The starting design is an antibody Fv, modelled against the general stress protein CsbD from Alphaproteobacteria. It sits on a largely helical, acidic stretch of that target.

Target sequence: MMNWTDLTKDWSAACERAKRRFPNLRDKDMMRVLKDRKGFEAYLAERHQLTMNEAHEEVEDFLFTEGLNREFSSAALSK

Starting design: VH: EVQLQESGTELVKPGASVKISCKASGYTSTIPRFHWVKQRPEQGLEWIGYIKANTGRTKYNEKFKVKATLTADQSSSTAYMQLNSLTSEDSAVYFCKRGPLSPQDPEYWGQGTTLTVSS VL: DIELTQSPSSLSASLGGKVTITCKASQDVYKLFGWYQHKPGKGPRLLIHYTSKLQPGIPSRFRGSGSGRDYSFSISNLEGGDIATYYCLQSYDQPTFGGGTKLEIK

In silico complex, binder last:
Amino acid sequence: MMNWTDLTKDWSAACERAKRRFPNLRDKDMMRVLKDRKGFEAYLAERHQLTMNEAHEEVEDFLFTEGLNREFSSAALSK
Amino acid sequence: EVQLQESGTELVKPGASVKISCKASGYTSTIPRFHWVKQRPEQGLEWIGYIKANTGRTKYNEKFKVKATLTADQSSSTAYMQLNSLTSEDSAVYFCKRGPLSPQDPEYWGQGTTLTVSS
Amino acid sequence: DIELTQSPSSLSASLGGKVTITCKASQDVYKLFGWYQHKPGKGPRLLIHYTSKLQPGIPSRFRGSGSGRDYSFSISNLEGGDIATYYCLQSYDQPTFGGGTKLEIK
């Protein structure tokens, strides 16, 4: 599974998928809210009317699918 | 326009089980969780749990983890709550709730299902 | 669990008046706080989320404020349609509700 540091190190790679998944993200907030995972979860809770438990679950799911995307992209390039 | 339709009022005996349904119509959602809430006149509102319809993943209030079982059928947009080993403490109105489809939409609630457990 | 102490348990007010309901959380809930209206025979209706953000279609005579543990909710220019029970809610952890406030208009 991708960790938070891996995701945020190359945010431009994930940004469009994140906005599609979480349509209420605002670009102007990203520098601030991406600094730590818990802060991003609180931001999702605010912007999408989620509980903190729901926001945590959404971030877990996003990290999982982003890890798969990068794994498949690496495999495709190797071939 | 979103509507949540719950199953009808139930009168049951102690020790029985009941399955309450909540059918969503008129929308698609990017966050397809169904929440359940219990209402009793003297105890107010209590959150029971949620189910994420597309994965079947659940989260329960620990008070209800043995009492309630949440399931969902994504193809029919219906969530279910089964309540087991019914007692008079389970007599209540049960609401389902679902989050908005977009930032511009309100949160949606069912009309409530009244459960009466009588000996 | 985070406990919410909602006050008062009941209110009586006049048409056109203003009421205020308060809610105190047992710990900081970081503004993850909302207010519901509930009328008999209907599902609850979310009025305010994240302390002060009105839901779509809710008129501005409904207001919320607060921070930390202390939150308040007011209704101005009371109408007959405002007769209901109002509940506070925190969503920072496992959702919990206040005990409710029954509003009557005399």

Binder residues carry HC or LC for the heavy or light chain, and unprefixed residues are the target's. Numbering runs sequentially along each chain, with no antibody scheme. All structures and effects on binding are computed, not measured.

The HC faces the acids: HC Arg33 forms salt bridges with Glu54, Glu57 and Glu58, HC Lys52 with Glu58 and Asp61, and HC Arg57 with Glu57 and Asp61. The LC holds the neighboring loop, where LC Leu32 and LC Tyr92 rest against Met52 and LC Ser91 hydrogen-bonds to it, backbone to backbone. Each round alters the best design so far, called the template.

## Round 1: HC 57 and LC 49

Is the HC p.Arg57Asn / LC p.His49Ser variant predicted to be a stronger binder than the template, or a weaker one? A weaker one.

Asparagine has no charge to sustain the salt bridges from HC Arg57 to Glu57 and Asp61, and serine offers Gln49 less surface than LC His49 does. The variant cannot be placed reliably, so either loss could be responsible. The template stays.

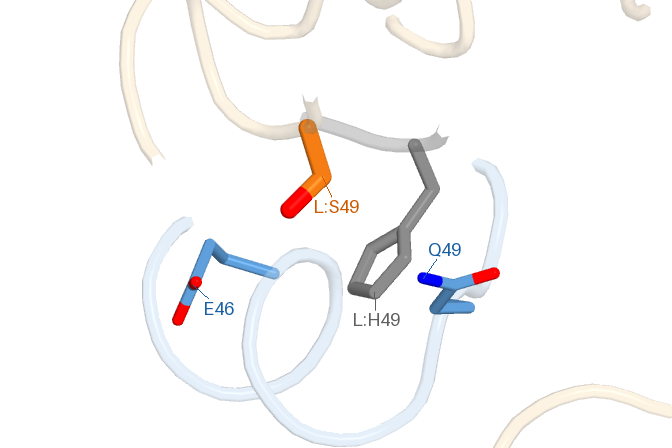
LC p.His49Ser near Glu46 and Gln49, with the old side chain gray, the new one orange and target residues blue. In every panel, a dashed line is a polar contact in that particular model; only those that persist from model to model count as bonds in the text.

## Round 2: HC 59

What happens to predicted binding if we go with HC p.Lys59Asn? It improves.

HC Lys59 lies against Asn53, whereas the shorter, neutral asparagine only grazes it. The contacts do not explain the gain. This variant becomes the template.

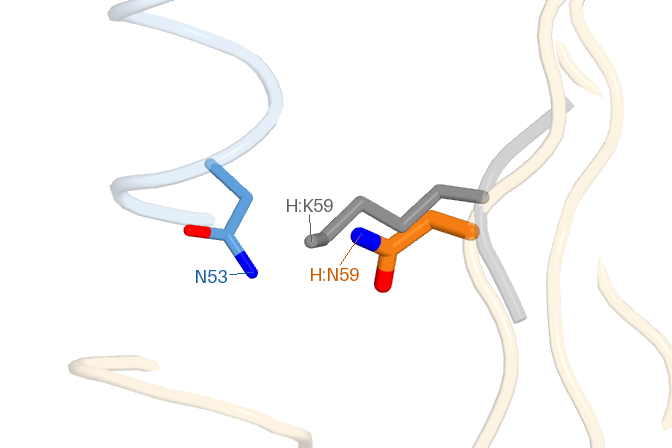
HC p.Lys59Asn beside the target's Asn53.

## Round 3: LC 92

Before LC p.Tyr92Val goes on an order sheet, is it expected to hurt binding? Yes, predicted binding suffers.

The ring of LC Tyr92 rests on Met52, while valine only brushes Met52 and Asn53. LC His49 also loses a hydrogen bond to the Glu46 backbone. A short, branched side chain probably lacks the reach to cover the methionine, and the tyrosine stays.

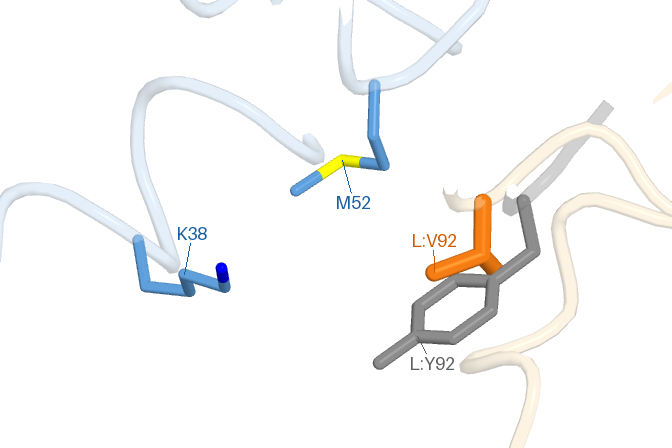
LC p.Tyr92Val with Lys38 and Met52.

## Round 4: HC 31, 33, 50 and 103

Does HC p.Ile31Phe / p.Arg33Phe / p.Tyr50Phe / p.Pro103Arg hurt or help modelled binding? It helps.

HC Ile31 has no lasting contact, but HC Phe31 nestles against Phe22, His48, Leu50 and Glu58, a partly nonpolar patch suited to a ring. HC Phe33 gives up the arginine's salt bridges yet lies along the same glutamates. HC Phe50 loses the hydrogen bond to Glu57 and adds contact with Asn53. HC Arg103 still meets Asn24, though it brings a positive charge near Arg47.

The new packing plausibly outweighs the lost polar bonds, but this round cannot credit any single change. All four enter the template.

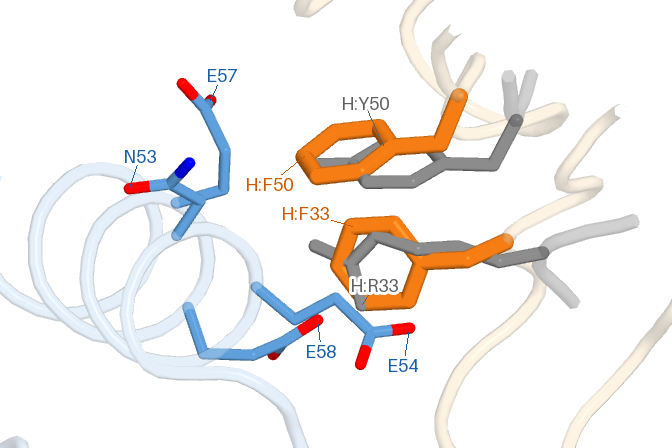
HC p.Arg33Phe / p.Tyr50Phe with Asn53, Glu54, Glu57 and Glu58.

## Round 5: HC 100

What impact does HC p.Pro100Asn have on computed binding strength? It decreases.

HC Pro100 leans on Gln49, and asparagine finds no stable partner. HC Phe31 also loses Phe22, His48 and Glu58, which suggests that the rigid proline helps seat more than its own loop. The change is dropped.

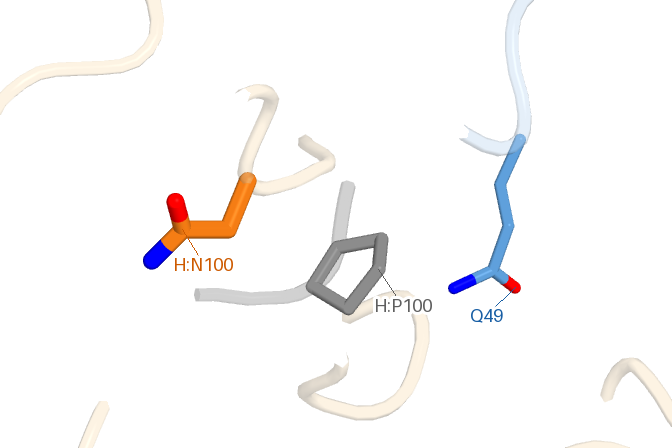
HC p.Pro100Asn beside Gln49.

## Round 6: HC 33

Which better describes HC p.Phe33Pro, a stronger predicted binder than the template or a weaker one? A far weaker one.

HC Phe33 spans Glu54, Glu57 and Glu58, and with proline there is no dependable model of the complex. Proline removes both the broad aromatic face and the backbone NH, so lost packing and a distorted loop are both plausible causes. The phenylalanine remains.

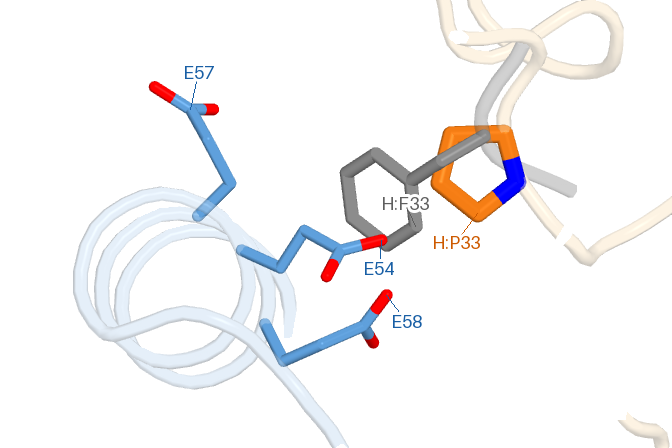
HC p.Phe33Pro with Glu54, Glu57 and Glu58.

## Round 7: HC 33 and 52, LC 91 and 93

What happens with HC p.Phe33Ala / p.Lys52Gln / LC p.Ser91Gly / p.Asp93Glu? Predicted binding gets much weaker.

Alanine strips away the ring that lies on the glutamates, and glutamine cannot replace the salt bridges from HC Lys52 to Glu58 and Asp61. Glycine may loosen the backbone pairing of LC Ser91 with Met52, while LC Asp93 only skims Asn53 to begin with. The variant's placement is uncertain, so the causes cannot be separated. None of these changes is kept.

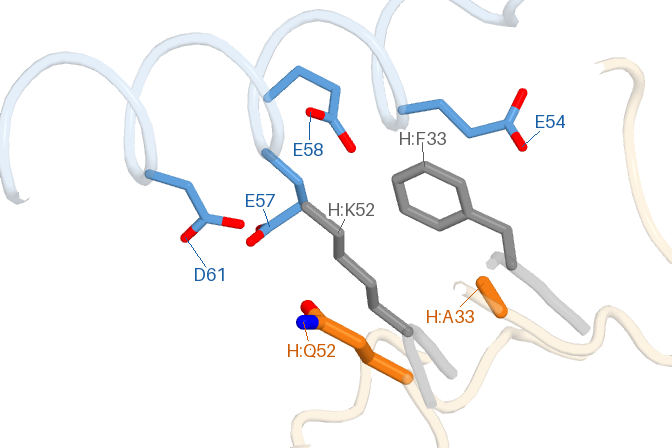
HC p.Phe33Ala / p.Lys52Gln laid onto the template's pose, with Glu54, Glu57, Glu58 and Asp61.

## Round 8: HC 33 and 57, LC 32 and 92

Would HC p.Phe33Asp / p.Arg57Tyr / LC p.Leu32Ile / p.Tyr92Leu hurt binding? Yes, predicted binding suffers badly.

Aspartate would put a negative charge among the glutamates, just as HC Arg57 gives up its salt bridge to Glu57. The LC changes reshape side chains that cover Met52. Charge repulsion is a reasonable suspect, but no trustworthy pose emerges to support it. The template holds.

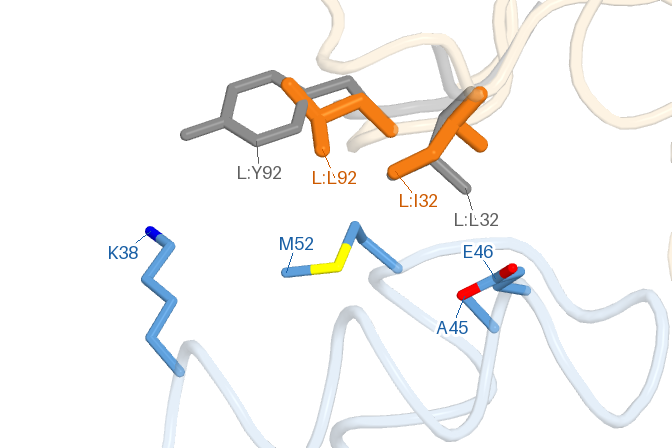
LC p.Leu32Ile / p.Tyr92Leu laid onto the template's pose, with Lys38, Ala45, Glu46 and Met52.

## Round 9: HC 50 and LC 33

Would you say HC p.Phe50Tyr / LC p.Phe33Leu hurts or helps predicted binding? It helps.

HC Tyr50 keeps the ring against Asn53, Glu54 and Glu57, and its hydroxyl restores the hydrogen bond to Glu57. HC Phe33 shifts from Glu57 to Leu50, while HC His35 loses packing against Glu54 and HC Asn59 a hydrogen bond to Asn53. Neither residue at LC 33 steadily touches the target. The restored bond is an attractive explanation, though an indirect LC effect is possible. Both changes join the template.

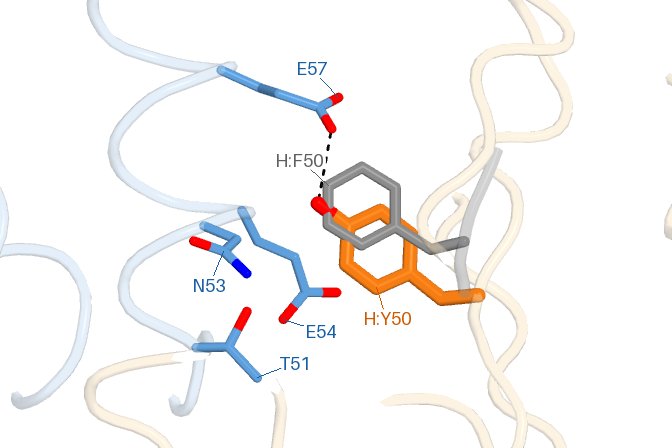
HC p.Phe50Tyr with Thr51, Asn53, Glu54 and Glu57.

## Round 10: HC 33, LC 53, 91 and 92

How does HC p.Phe33Leu / LC p.Lys53Ser / p.Ser91Asp / p.Tyr92Met affect computed binding strength? It falls sharply.

The rings of HC Phe33, against Leu50, Glu54 and Glu58, and LC Tyr92, against Lys38 and Met52, both disappear. So does the charge that pairs LC Lys53 with Glu46, while LC Asp91 brings another acid toward an acidic surface. With no reliable pose, any of these may contribute. All are discarded.

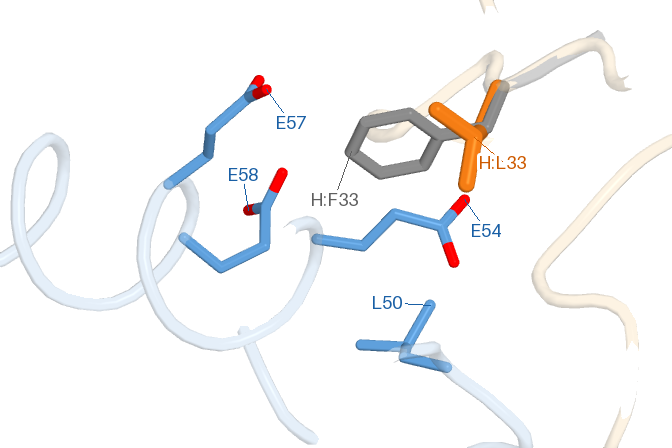
HC p.Phe33Leu laid onto the template's pose, with Leu50, Glu54, Glu57 and Glu58.

## Round 11: HC 31

Should we expect HC p.Phe31Ile to bind more strongly than the template, or more weakly? Far more weakly, in the prediction.

Isoleucine keeps Phe22 but loses His48, Leu50 and Glu58, and HC Lys52 ends up near the like-charged Arg21. New contacts from HC His35 and LC His49 do not compensate. This reversal isolates one change from round 4 and shows that HC Phe31 matters in this template, probably because its ring spans a patch that isoleucine cannot. The ring stays.

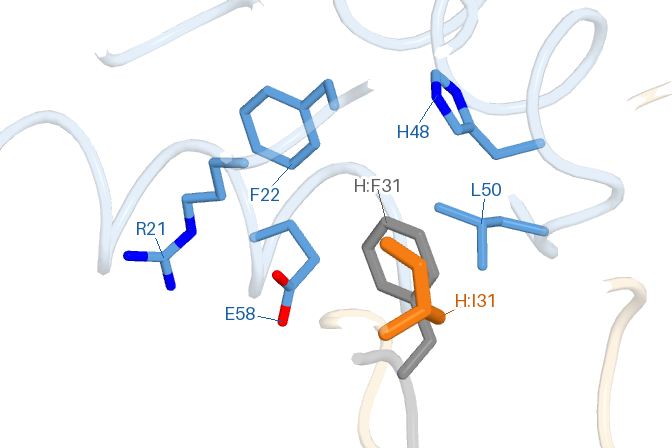
HC p.Phe31Ile with Arg21, Phe22, His48, Leu50 and Glu58.

## Round 12: HC 100 and LC 32

What becomes of modelled binding with HC p.Pro100Ser / LC p.Leu32Asn? It gets much weaker.

Serine trades the proline's contact with Gln49 for a faint touch on His48. LC Asn32 hardly reaches Met52, which the leucine covers, and LC Tyr92 loses Met52 too. HC Phe33 slips from Leu50 to Glu57. Polar side chains seem poor substitutes for this packing, though the share of each is unknown. Neither is kept.

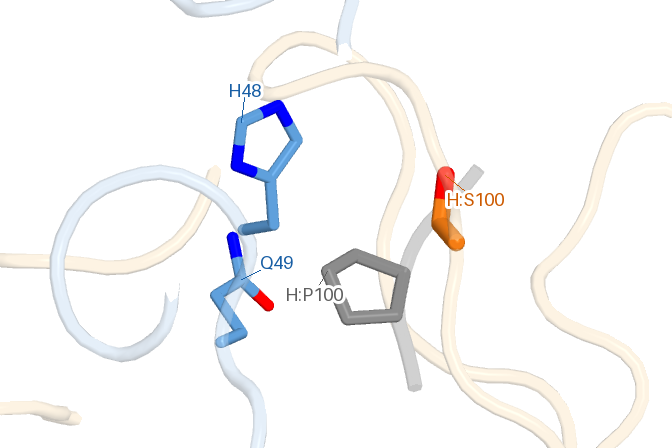
HC p.Pro100Ser with His48 and Gln49.

## Round 13: HC 107

If we were to order HC p.Glu107Lys, would it hurt binding? Yes, it is predicted to.

HC Glu107 only grazes Gln49, and lysine makes no lasting contact. The losses lie elsewhere: HC Pro100 leaves Gln49, HC Arg103 leaves Asn24, and HC Phe33 exchanges Leu50 for Glu57. Despite new contacts from HC His35 and HC Tyr50, the charge reversal may unsettle the third HC loop. The template is unchanged.

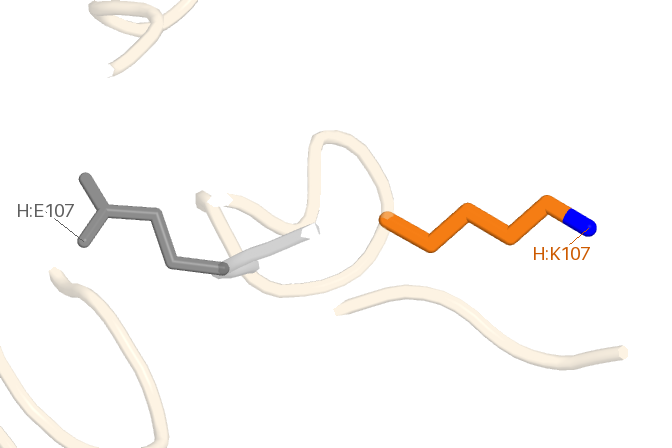
HC p.Glu107Lys, with the old binder laid onto the new pose and no target residue close enough to draw.

## Round 14: HC 103, LC 32, 94 and 95

Does HC p.Arg103Gln / LC p.Leu32Tyr / p.Gln94Glu / p.Pro95Arg help predicted binding, or hurt it? It hurts.

HC Gln103 keeps Asn24 and removes the like charge near Arg47. LC Glu94 hydrogen-bonds to Asn53, LC Arg95 forms a salt bridge with Glu54, and LC Tyr32 reaches Ala45 and the Ala42 backbone. However, LC 32 no longer covers Met52, HC Pro100 leaves Gln49, and the hydrogen bonds from HC His35 to Glu54 and LC His49 to Glu46 vanish. The new contacts apparently displace more useful ones, and the template stands.

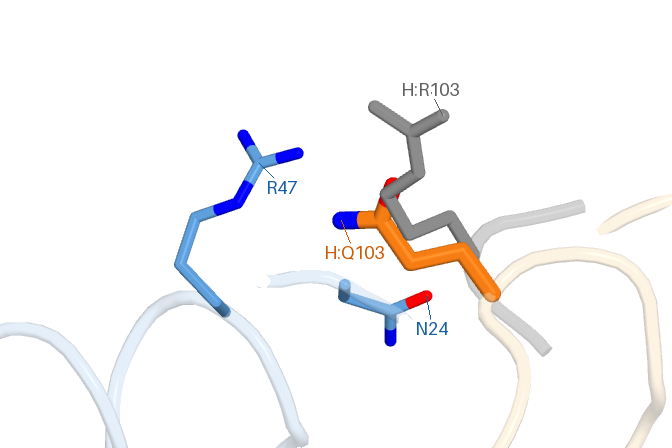
HC p.Arg103Gln with Asn24 and Arg47.

## Round 15: LC 94

What is the impact of LC p.Gln94Leu on expected binding strength? It decreases.

Glutamine and leucine both just skim Asn53, so the contacts offer no explanation. The glutamine is retained.

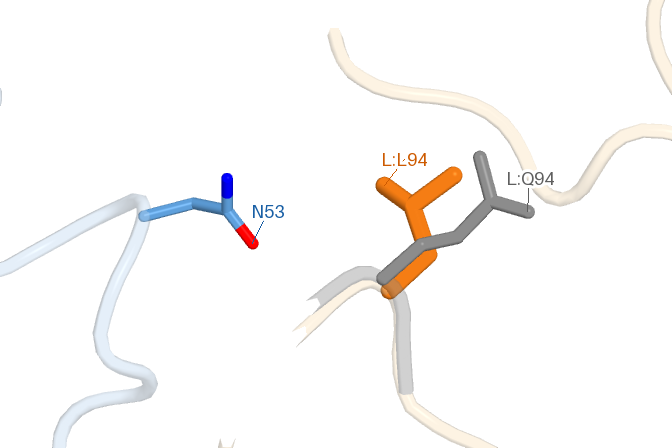
LC p.Gln94Leu beside Asn53.

## Round 16: HC 31 and 50, LC 91 and 92

Is HC p.Phe31Ser / p.Tyr50Arg / LC p.Ser91Asn / p.Tyr92Phe a stronger predicted binder than the template, or a weaker one? A much weaker one.

HC Ser31 vacates the phenylalanine's patch and scarcely reaches Leu50. HC Arg50 exchanges ring packing for a hydrogen bond to Asn53 and a salt bridge with Glu57. LC Asn91 preserves the serine's contacts, and LC Phe92 keeps Met52 but loses Lys38. Round 11 makes HC 31 the leading suspect, although it is not isolated here. Nothing carries forward.

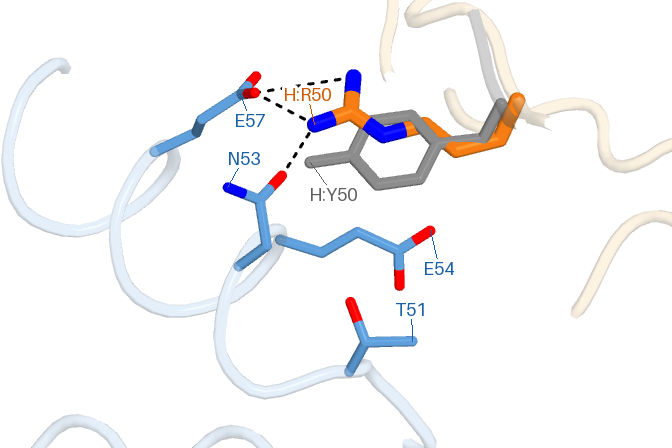
HC p.Tyr50Arg with Thr51, Asn53, Glu54 and Glu57.

## Round 17: HC 30, 33 and 35, LC 93

What happens if we go with HC p.Thr30Trp / p.Phe33Tyr / p.His35Tyr / LC p.Asp93Tyr? Computed binding weakens greatly.

HC Tyr33 hydrogen-bonds to Glu58 but leaves Leu50, and HC Tyr35 keeps a hydrogen bond to Glu54. HC Trp30 only brushes Arg21, as the threonine does, and LC Tyr93 finds no partner. Meanwhile HC Phe31 loses Phe22 and His48, and HC Pro100 loses Gln49, perhaps because the added bulk displaces them. The template is retained.

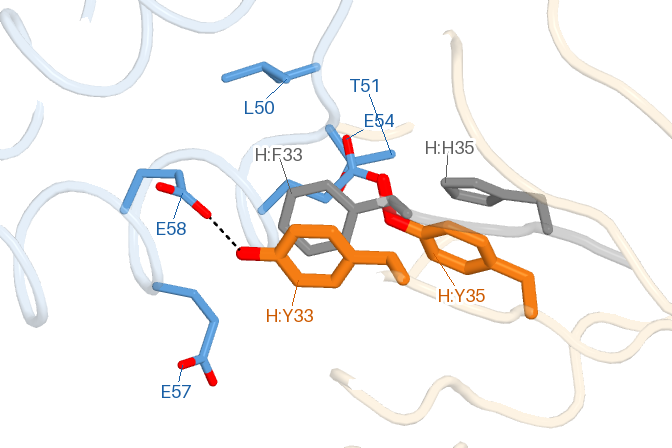
HC p.Phe33Tyr / p.His35Tyr with Leu50, Thr51, Glu54, Glu57 and Glu58.

## What the target wants

The best design is the template from round 9, predicted to bind far better than the start. It carries HC p.Ile31Phe / p.Arg33Phe / p.Lys59Asn / p.Pro103Arg / LC p.Phe33Leu, and its interface is modelled with confidence.

Final design: VH: EVQLQESGTELVKPGASVKISCKASGYTSTFPFFHWVKQRPEQGLEWIGYIKANTGRTNYNEKFKVKATLTADQSSSTAYMQLNSLTSEDSAVYFCKRGPLSRQDPEYWGQGTTLTVSS VL: DIELTQSPSSLSASLGGKVTITCKASQDVYKLLGWYQHKPGKGPRLLIHYTSKLQPGIPSRFRGSGSGRDYSFSISNLEGGDIATYYCLQSYDQPTFGGGTKLEIK

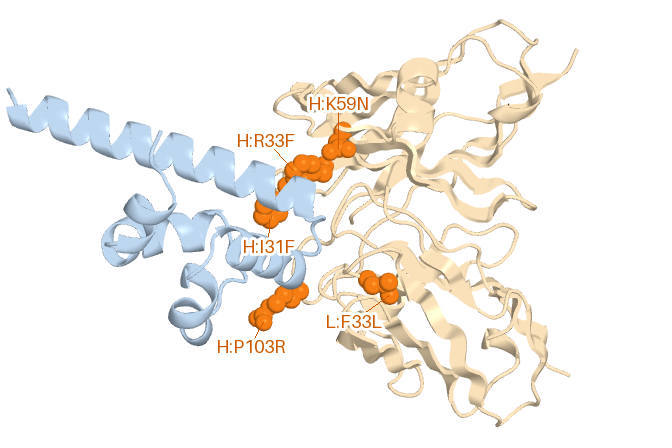
The whole final complex, with the target pale blue, the binder pale orange and side chains that differ from the start as orange spheres.

Acidic as this site is, the predictions favor aromatic packing with charged partners around it. The clearest case is HC Phe31 against Phe22, His48, Leu50 and Glu58. Beside it, HC Phe33 covers Leu50, Glu54 and Glu58. Every variant replacing that ring fares far worse, although only proline is tested alone. HC Tyr50 and HC His35 supply hydrogen bonds to Glu57 and Glu54, while HC Lys52, HC Arg57 and LC Lys53 pair with surrounding acids.

Along the target's loop, the predictions favor HC Pro100 against Gln49, a nonpolar LC Leu32 and an aromatic LC Tyr92 around Met52, and an intact backbone bond from LC Ser91. They disfavor shrinking the rings, making these packing positions polar, reversing the charge at HC 107, and adding bulk or new polar bonds at the expense of the existing fit.